# Mutational analysis of a minibinder against a YdhG-like protein

The target was a bacterial YdhG-like domain-containing protein.

Target sequence: MTNKVDEWYAKDRPWRAELLKLREVLKTTGLGEAFKWNGPCYTGGGGNICAVWSMKENCALAFFKGALLTDSEGVLAAPGANSRSMRTMRFTSVAQIEARADTIRAYAAEAIALEAAGAKVTFDADDLEPPGELTEALEDDPDLREAFDALTPGRRRGWMLHFAGAKQAATRARRVEKARPLILAGKGYNER

Starting binder sequence: MSFEDFFSDGPYLDEEEFVRNTLLIAADMAFKDYYEERKAAGKEVTEEDIIDFLFLFIYQHKLNVDEAYSIYYDFVYGYNKFLEEEDAQ

A model of the two together, with the target as the first chain:
Amino acid sequence: MTNKVDEWYAKDRPWRAELLKLREVLKTTGLGEAFKWNGPCYTGGGGNICAVWSMKENCALAFFKGALLTDSEGVLAAPGANSRSMRTMRFTSVAQIEARADTIRAYAAEAIALEAAGAKVTFDADDLEPPGELTEALEDDPDLREAFDALTPGRRRGWMLHFAGAKQAATRARRVEKARPLILAGKGYNER
Amino acid sequence: MSFEDFFSDGPYLDEEEFVRNTLLIAADMAFKDYYEERKAAGKEVTEEDIIDFLFLFIYQHKLNVDEAYSIYYDFVYGYNKFLEEEDAQ
């Protein structure tokens, strides 16, 4: 029976020598090796820790909760502008990976410890405060209050974010007013 | 997991595909935490709950329309299949 991770690393893909060096370093970290999301995934502390990628311009090592890492060497970057949790190291040579091997091991150890401790990336809770226009409507309308409170937490948050996204109070109030029949029907924002 | 079937399987990823895959992984990990919390509380997870979760994820991560569409249908379809497999156990 062929191991999917072994097959992935054996394929003739860009950066194969670099990916094999990364695998060698990762095998020294105590991480488990699994296959998830169509690629190698490294596990520890009871969860998913990091993964490797073959990309056109580089290979990458990505820590799923990299935002929690201290990153004392300053070598992590977000994959994209909206990446709130994942952080990456990018490589274009075996020598770059060899130079970072101790850093990779240290970051993996930190990530394992954080996962074992149950650490989670949190988003700014200040962005989720209910706008005053919603609070007023709920105070003034017991049927709306009951229906809003019966929504799932995600649906409540979706409505709150929709209302708060308007810069003007009059617009927020109109959004709350228009939402009433949908909330009474138990629906979330942008739900069909 | 049927969710894994929607990730790109080319010899390499361009930057756009990489970012999409990282967003979909983030959504997958967050959803599995949500699912386990619901299961531990004795609550069902329906397709409506999957859609509600994904809407919140899109908003919290400030995804634009193109980013949202790049993951939306694959996520919803993949987790409906996941729920079917869990219910069969």

All structures and outcomes described here were computational predictions, not measurements.

## 1. F18D/D49Y/Y59M

With F18D/D49Y/Y59M, predicted binding to the target dropped sharply. In the starting binder, Phe18 of helix 1 lay against target Trp53, Met55, Pro79 and Thr88. In helix 2, Tyr59 met target Leu161, while Asp49 had no stable partner. The variant could not be placed reliably on the target, so its contacts were unknown. Putting a carboxylate into a largely nonpolar patch was a plausible cause, although this round did not separate the mutations. The starting design remained the parent sequence.

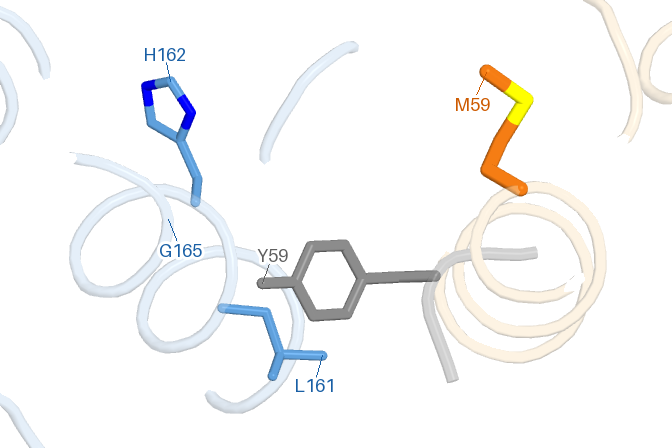
Y59M near target Leu161, His162 and Gly165, with the variant superimposed on the earlier pose (old side chain gray, new side chain orange, target residues blue). Each close-up shows one of several predicted models, with close polar atoms joined by dashes; some don't hold up in repeat predictions, and the text doesn't count them.

## 2. S8P

The S8P variant was expected to bind more tightly than the parent sequence. The backbone of binder Ser8, a loop residue, had formed a hydrogen bond with target Asn38, which proline only grazed. Elsewhere, binder Asn21 gained a hydrogen bond to target Trp53, binder Ile51 met target Glu191, and binder Asp52 formed a salt bridge with target Arg155. Proline restricts the backbone and may have favored a useful loop shape, since its own contacts did not explain the gain. S8P was carried forward.

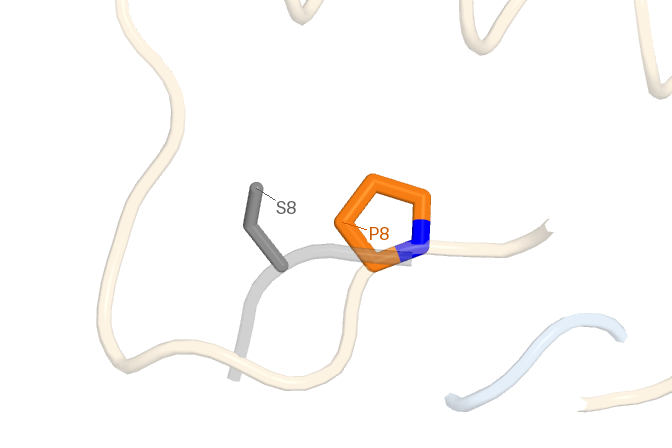
S8P in the binder, with no target residue near enough to be shown.

## 3. F18I/D52S/Y59H

Introduced into the binder, F18I/D52S/Y59H lowered the predicted affinity. Ile18 still reached target Trp53 and Met55, but not Pro79 or Thr88. In helix 2, Ser52 lost the aspartate's hydrogen bond to target Thr152 and its salt bridge with Arg155. His59 lay against target Leu161, whereas the parent's tyrosine had met Asp126 and Arg157. The salt bridge from binder Glu15 to target Arg90 also disappeared. Reduced packing and lost charge pairing could both have contributed, and the mutations were discarded.

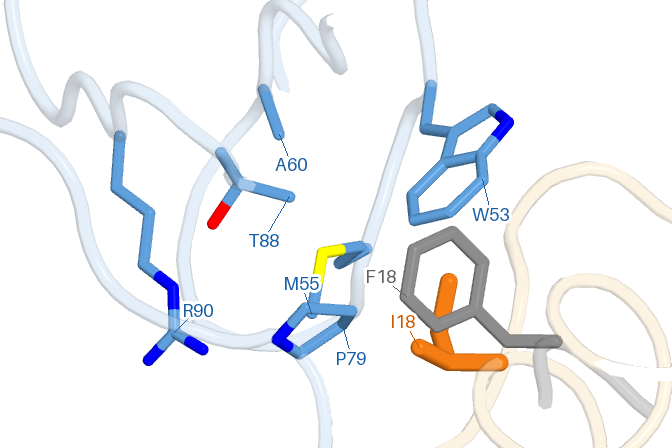
F18I among target Trp53, Met55, Ala60, Pro79, Thr88 and Arg90.

## 4. F18R/E48R/L56A

The modelled interface after F18R/E48R/L56A was plausibly less stable. Binder Arg18 kept much of the phenylalanine's packing and hydrogen-bonded to the backbone of target Pro79, but brought a positive charge close to target Arg90. In helix 2, Arg48 likewise approached target Arg155, which the glutamate had lightly touched. Ala56 gave up the leucine's marginal contact with target Gly154. Repulsion at either site may have outweighed the new hydrogen bond. The parent sequence was retained.

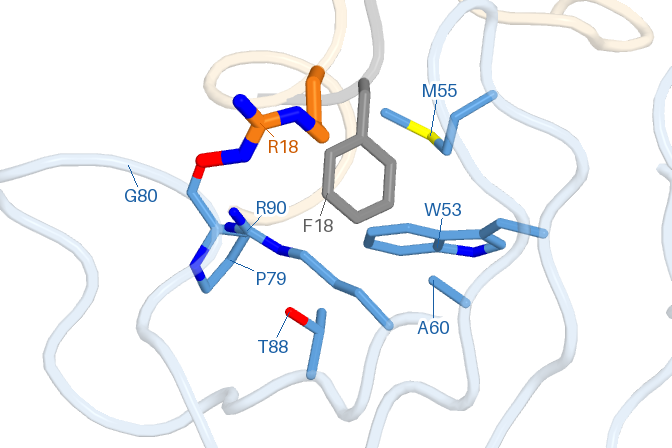
F18R among target Trp53, Met55, Pro79, Thr88 and Arg90.

## 5. G10E

Predicted binding stayed about level with G10E. This binder loop position hydrogen-bonded to target Arg13 through its backbone both before and after the mutation, which probably explained why the side chain mattered little. The salt bridge between binder Asp52 and target Arg155 was lost without evident cost. G10E was not adopted.

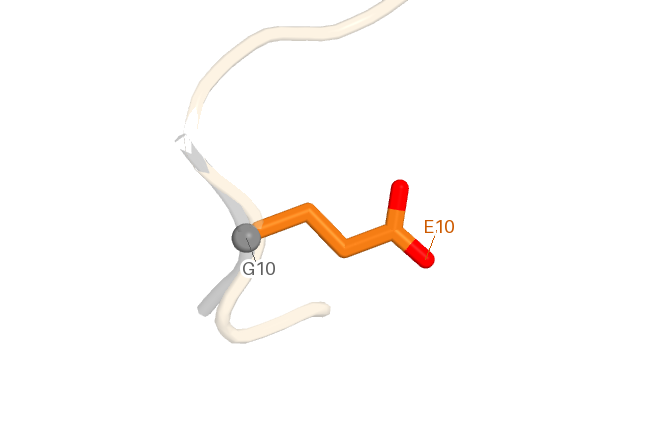
G10E in the binder, with no target residue within drawing distance.

## 6. T22W

The T22W variant was expected to bind more weakly than the parent sequence. Thr22, in binder helix 1, had fitted against target Pro79 and Met86; tryptophan kept Met86 but exchanged Pro79 for Ser83. In the preceding binder loop, Leu13 lost its backbone hydrogen bond with target Ser54, and Tyr12 its contact with target Lys56. The indole was probably too large to fit without disturbing that loop. Threonine was kept.

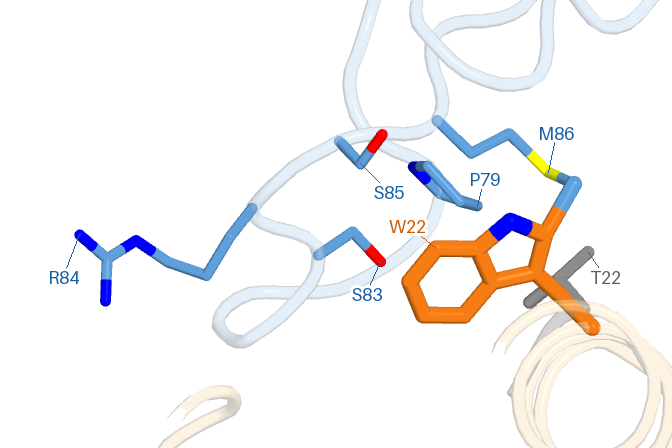
T22W beside target Pro79, Ser83, Arg84, Ser85 and Met86.

## 7. V65I

Introduced alone, V65I left the predicted affinity essentially conserved. In binder helix 3, the additional carbon turned a glancing contact with target Tyr189 into firmer packing. Meanwhile, binder Glu67 lost its contacts with target Asn82, and binder Asp52 its salt bridge with target Arg155. Small gains and losses may have cancelled, and the parent sequence was unchanged.

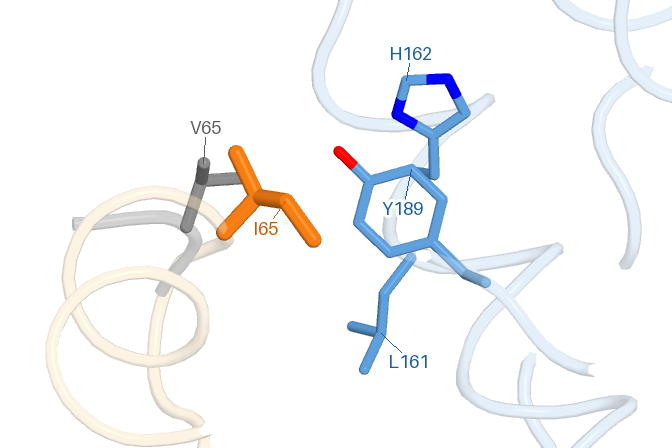
V65I beside target Leu161, His162 and Tyr189.

## 8. D33E

After D33E, the computed interface was plausibly as stable as before. Asp33 of binder helix 1 had no persistent partner. The longer glutamate formed a salt bridge with target Lys65 but also approached target Glu115, so repulsion may have offset the attraction. Exposed salt bridges also tend to add little, because water competes for both charges. The mutation was not retained.

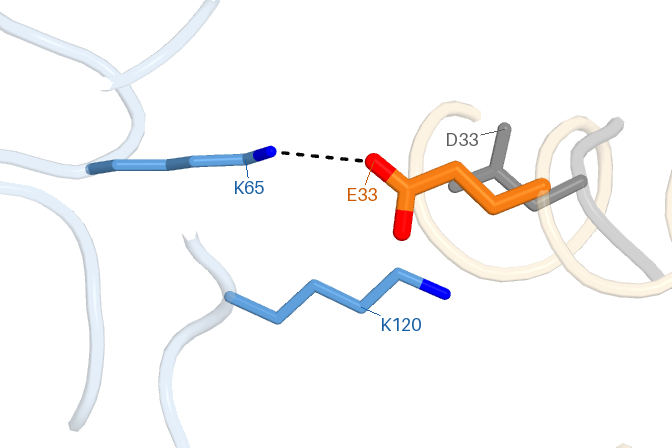
D33E near target Lys65 and Lys120.

## 9. F55N/V65I/Y72F

Given F55N/V65I/Y72F, predicted binding rose. Phe55 of binder helix 2 had spread across target Gly154, Arg155, Gly188, Tyr189 and Glu191. The smaller asparagine instead hydrogen-bonded to the backbone of target Gly154 and rested against Arg157 and Gly158. Binder Ile65 now contacted target Gly158, Leu161, His162 and Tyr189, where valine had only brushed Tyr189. Also in helix 3, Phe72 lost the tyrosine's hydrogen bond to the backbone of target Asn190 and its packing against Asn190 and Glu191.

Glycines leave a helix backbone accessible, so a compact amide may have let the binder settle closer and seat Ile65 more fully. V65I had been neutral alone, implying that the gain required at least one of the other mutations, but their shares could not be separated. All three joined S8P in the new parent sequence.

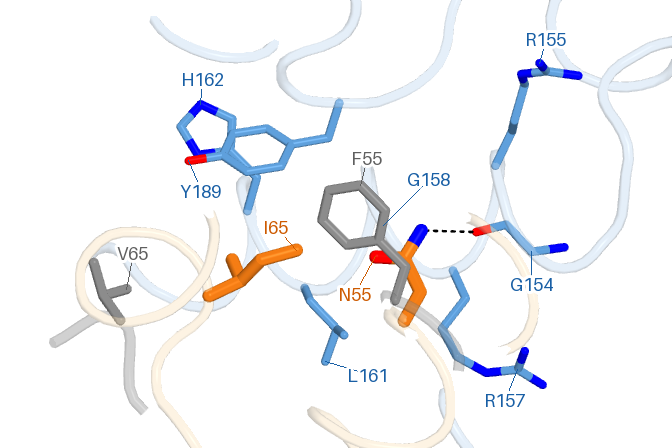
F55N and V65I against target Gly154, Arg155, Arg157, Gly158, Leu161, His162 and Tyr189.

## 10. E86K

The E86K variant was expected to bind about as tightly as the parent sequence. Neither glutamate nor lysine at this position, late in binder helix 3, made a lasting target contact, which probably explained the tolerance of a charge reversal. It was not carried forward.

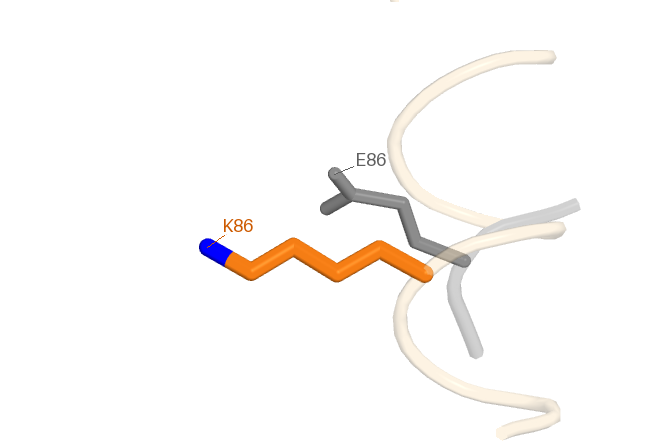
E86K in the binder, with no target residue close enough to appear.

## 11. N21Q

Placed in binder helix 1, N21Q gave a largely unchanged predicted affinity. Asn21 had hydrogen-bonded to target Trp53, whereas the longer glutamine only skimmed that residue. The bond therefore seemed dispensable, although a backbone hydrogen bond gained between binder Gly10 and target Arg13 may have compensated. Asparagine was kept.

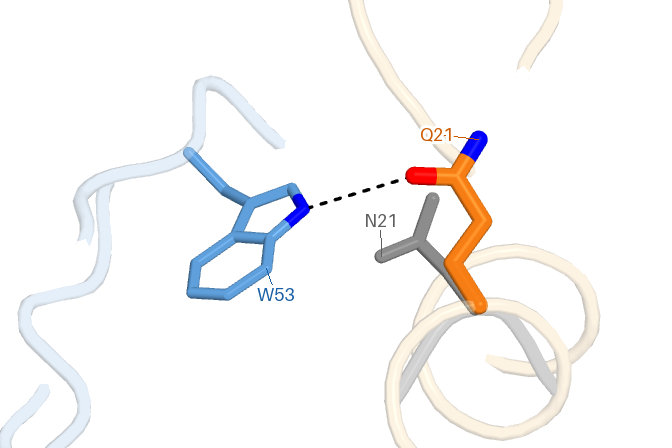
N21Q beside target Trp53.

## 12. F18D

The interface after F18D was predicted to be far less stable. Of the phenylalanine's target partners, Trp53, Met55, Pro79 and Thr88, aspartate kept only Met55, adding a hydrogen bond to the backbone of target Lys56. Binder Phe7 lost its hold on target Trp37 and Asn38, and binder Glu15 its salt bridge with target Arg90.

This round isolated position 18. A short, charged side chain probably could neither cover the nonpolar patch nor repay the cost of shedding water there. The same mutation might have sufficed to explain round 1, although the parent sequence differed. It was discarded.

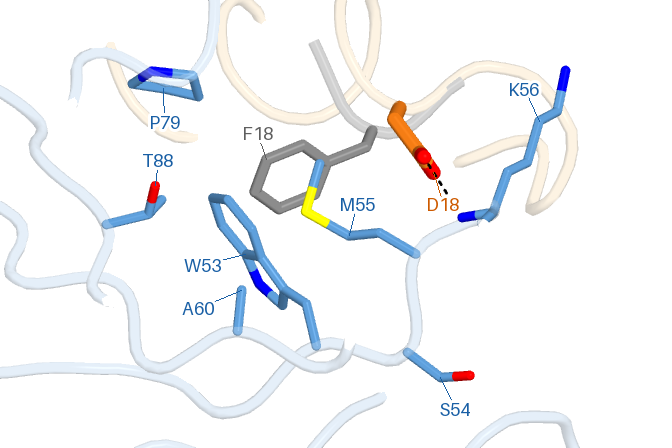
F18D among target Trp53, Met55, Lys56, Pro79 and Thr88.

## 13. L13M/N21L/Y59R

Predicted binding fell steeply with L13M/N21L/Y59R. In the binder loop, Met13 retained contact with target Trp53 and added Met55, but kept the backbone pairing only with Lys56, losing that with Ser54. Binder Leu21 replaced the hydrogen bond to target Trp53 with nonpolar contact. In this parent, binder Tyr59 had lain against target Asp126, Leu128 and Leu161, hydrogen-bonding to Asp127 and the Leu128 backbone. Arginine left that site for the backbone of target Ala164, near the like-charged Arg172.

Because round 11 had tolerated losing the Trp53 bond, the vacated tyrosine site and weakened loop pairing were likelier causes, though neither was isolated. The parent sequence stood.

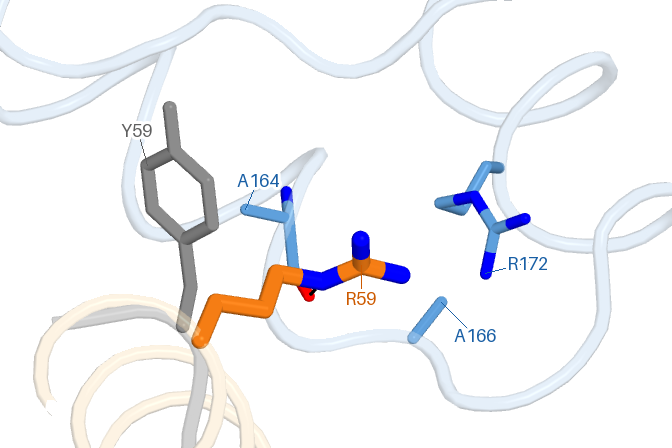
Y59R near target Ala164, Ala166 and Arg172, with the earlier binder superimposed on the new pose.

## 14. F18R/V19T/Y59V

The F18R/V19T/Y59V variant was expected to bind much more weakly than the parent sequence. Binder Arg18 again hydrogen-bonded to the backbone of target Pro79 but lost Thr88, and binder Glu15 again parted from target Arg90. Next along helix 1, Thr19 lost the valine's faint contacts with target Pro79 and Gly80. Binder Val59 touched target Arg157 and Leu161 but could not supply the tyrosine's hydrogen bonds. Removing both aromatic rings probably weakened separate parts of the interface at once. None of the mutations was kept.

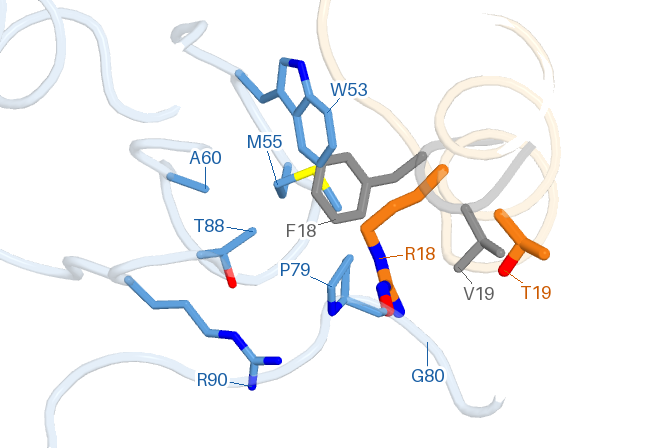
F18R and V19T near target Trp53, Met55, Pro79, Gly80, Thr88 and Arg90.

## 15. F18V/E48K/Y59H

Introduced together, F18V/E48K/Y59H severely compromised the predicted affinity. Binder Val18, like isoleucine earlier, reached only target Trp53 and Met55. Binder Glu48 had contacted target Thr152 and formed a salt bridge with Arg155, whereas lysine merely grazed target Arg192. Binder His59 held none of the tyrosine's contacts, and the binder shifted on the target. Lost packing, charge pairing and hydrogen bonding may all have contributed. The parent sequence was retained.

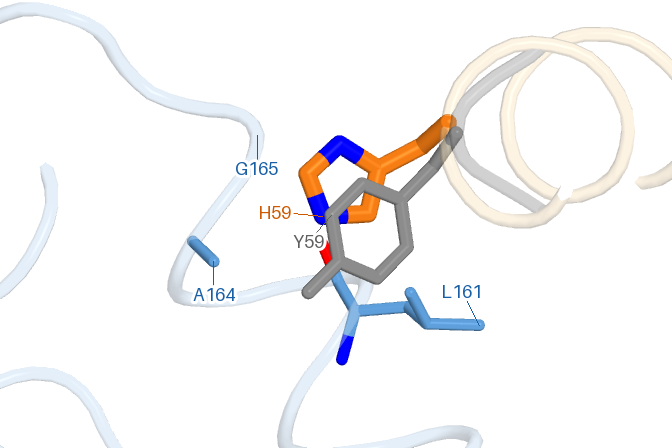
Y59H near target Leu161, Ala164 and Gly165, with the earlier binder superimposed on the new pose.

## 16. E37K

The modelled interface after E37K was plausibly as stable as before. Position 37 of binder helix 1 had no consistent target partner with either charge, so the mutation presumably had little to disturb. It was not adopted.

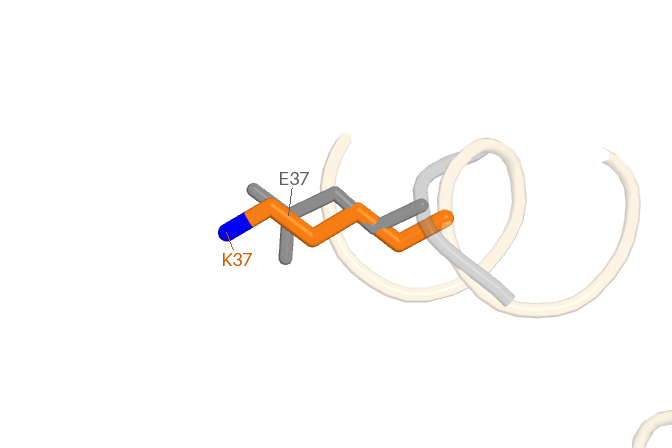
E37K in the binder, with no target residue near enough to be drawn.

## The final design and the requirements of the target

The best design was S8P/F55N/V65I/Y72F, from round 9. Its interface was modelled with confidence, and it was predicted to bind far better than the starting design.

Final sequence: MSFEDFFPDGPYLDEEEFVRNTLLIAADMAFKDYYEERKAAGKEVTEEDIIDFLNLFIYQHKLNIDEAYSIFYDFVYGYNKFLEEEDAQ

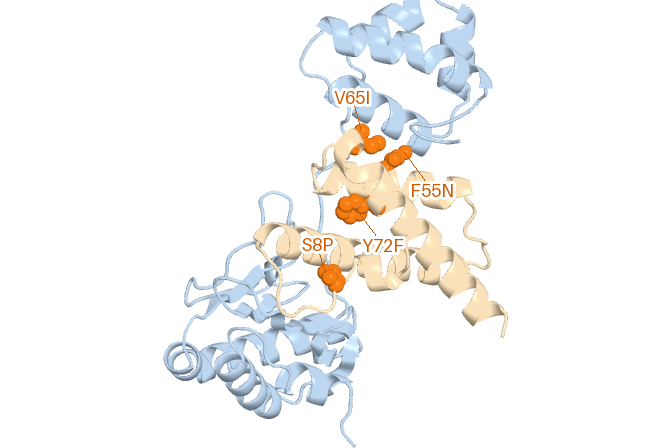
The whole final complex, with the target pale blue, the binder pale orange and the side chains that differ from the start as orange spheres.

The predictions favored a binder that engaged two regions of the target. At the first, the clearest requirement was binder Phe18, whose aromatic ring covered target Trp53, Met55, Pro79 and Thr88. Every variant with a charged or smaller aliphatic residue there fared worse, although only aspartate was tested alone. Nearby, the models preferred a compact threonine at binder position 22, proline at position 8, and a loop that paired the Leu13 backbone with target Ser54 and Lys56. Binder Phe7, Ile25, Asp28 and Met29 surrounded target Trp37 but were never varied.

At the second region, the preferences were inferred from combined mutations. The predictions favored a small amide at binder position 55 against target Gly154 and Gly158, together with isoleucine at position 65. They also favored binder Tyr59, offering both a ring and a hydroxyl to the target's Asp126–Leu128 loop, and acidic residues at binder positions 48 and 52 near target Arg155.

The models disfavored bulk at binder position 22, and variants that removed Phe18 or Tyr59 or placed positive charge beside target Arg90, Arg155 or Arg172. They were largely indifferent to the substitutions tried at binder positions 10, 33, 37 and 86.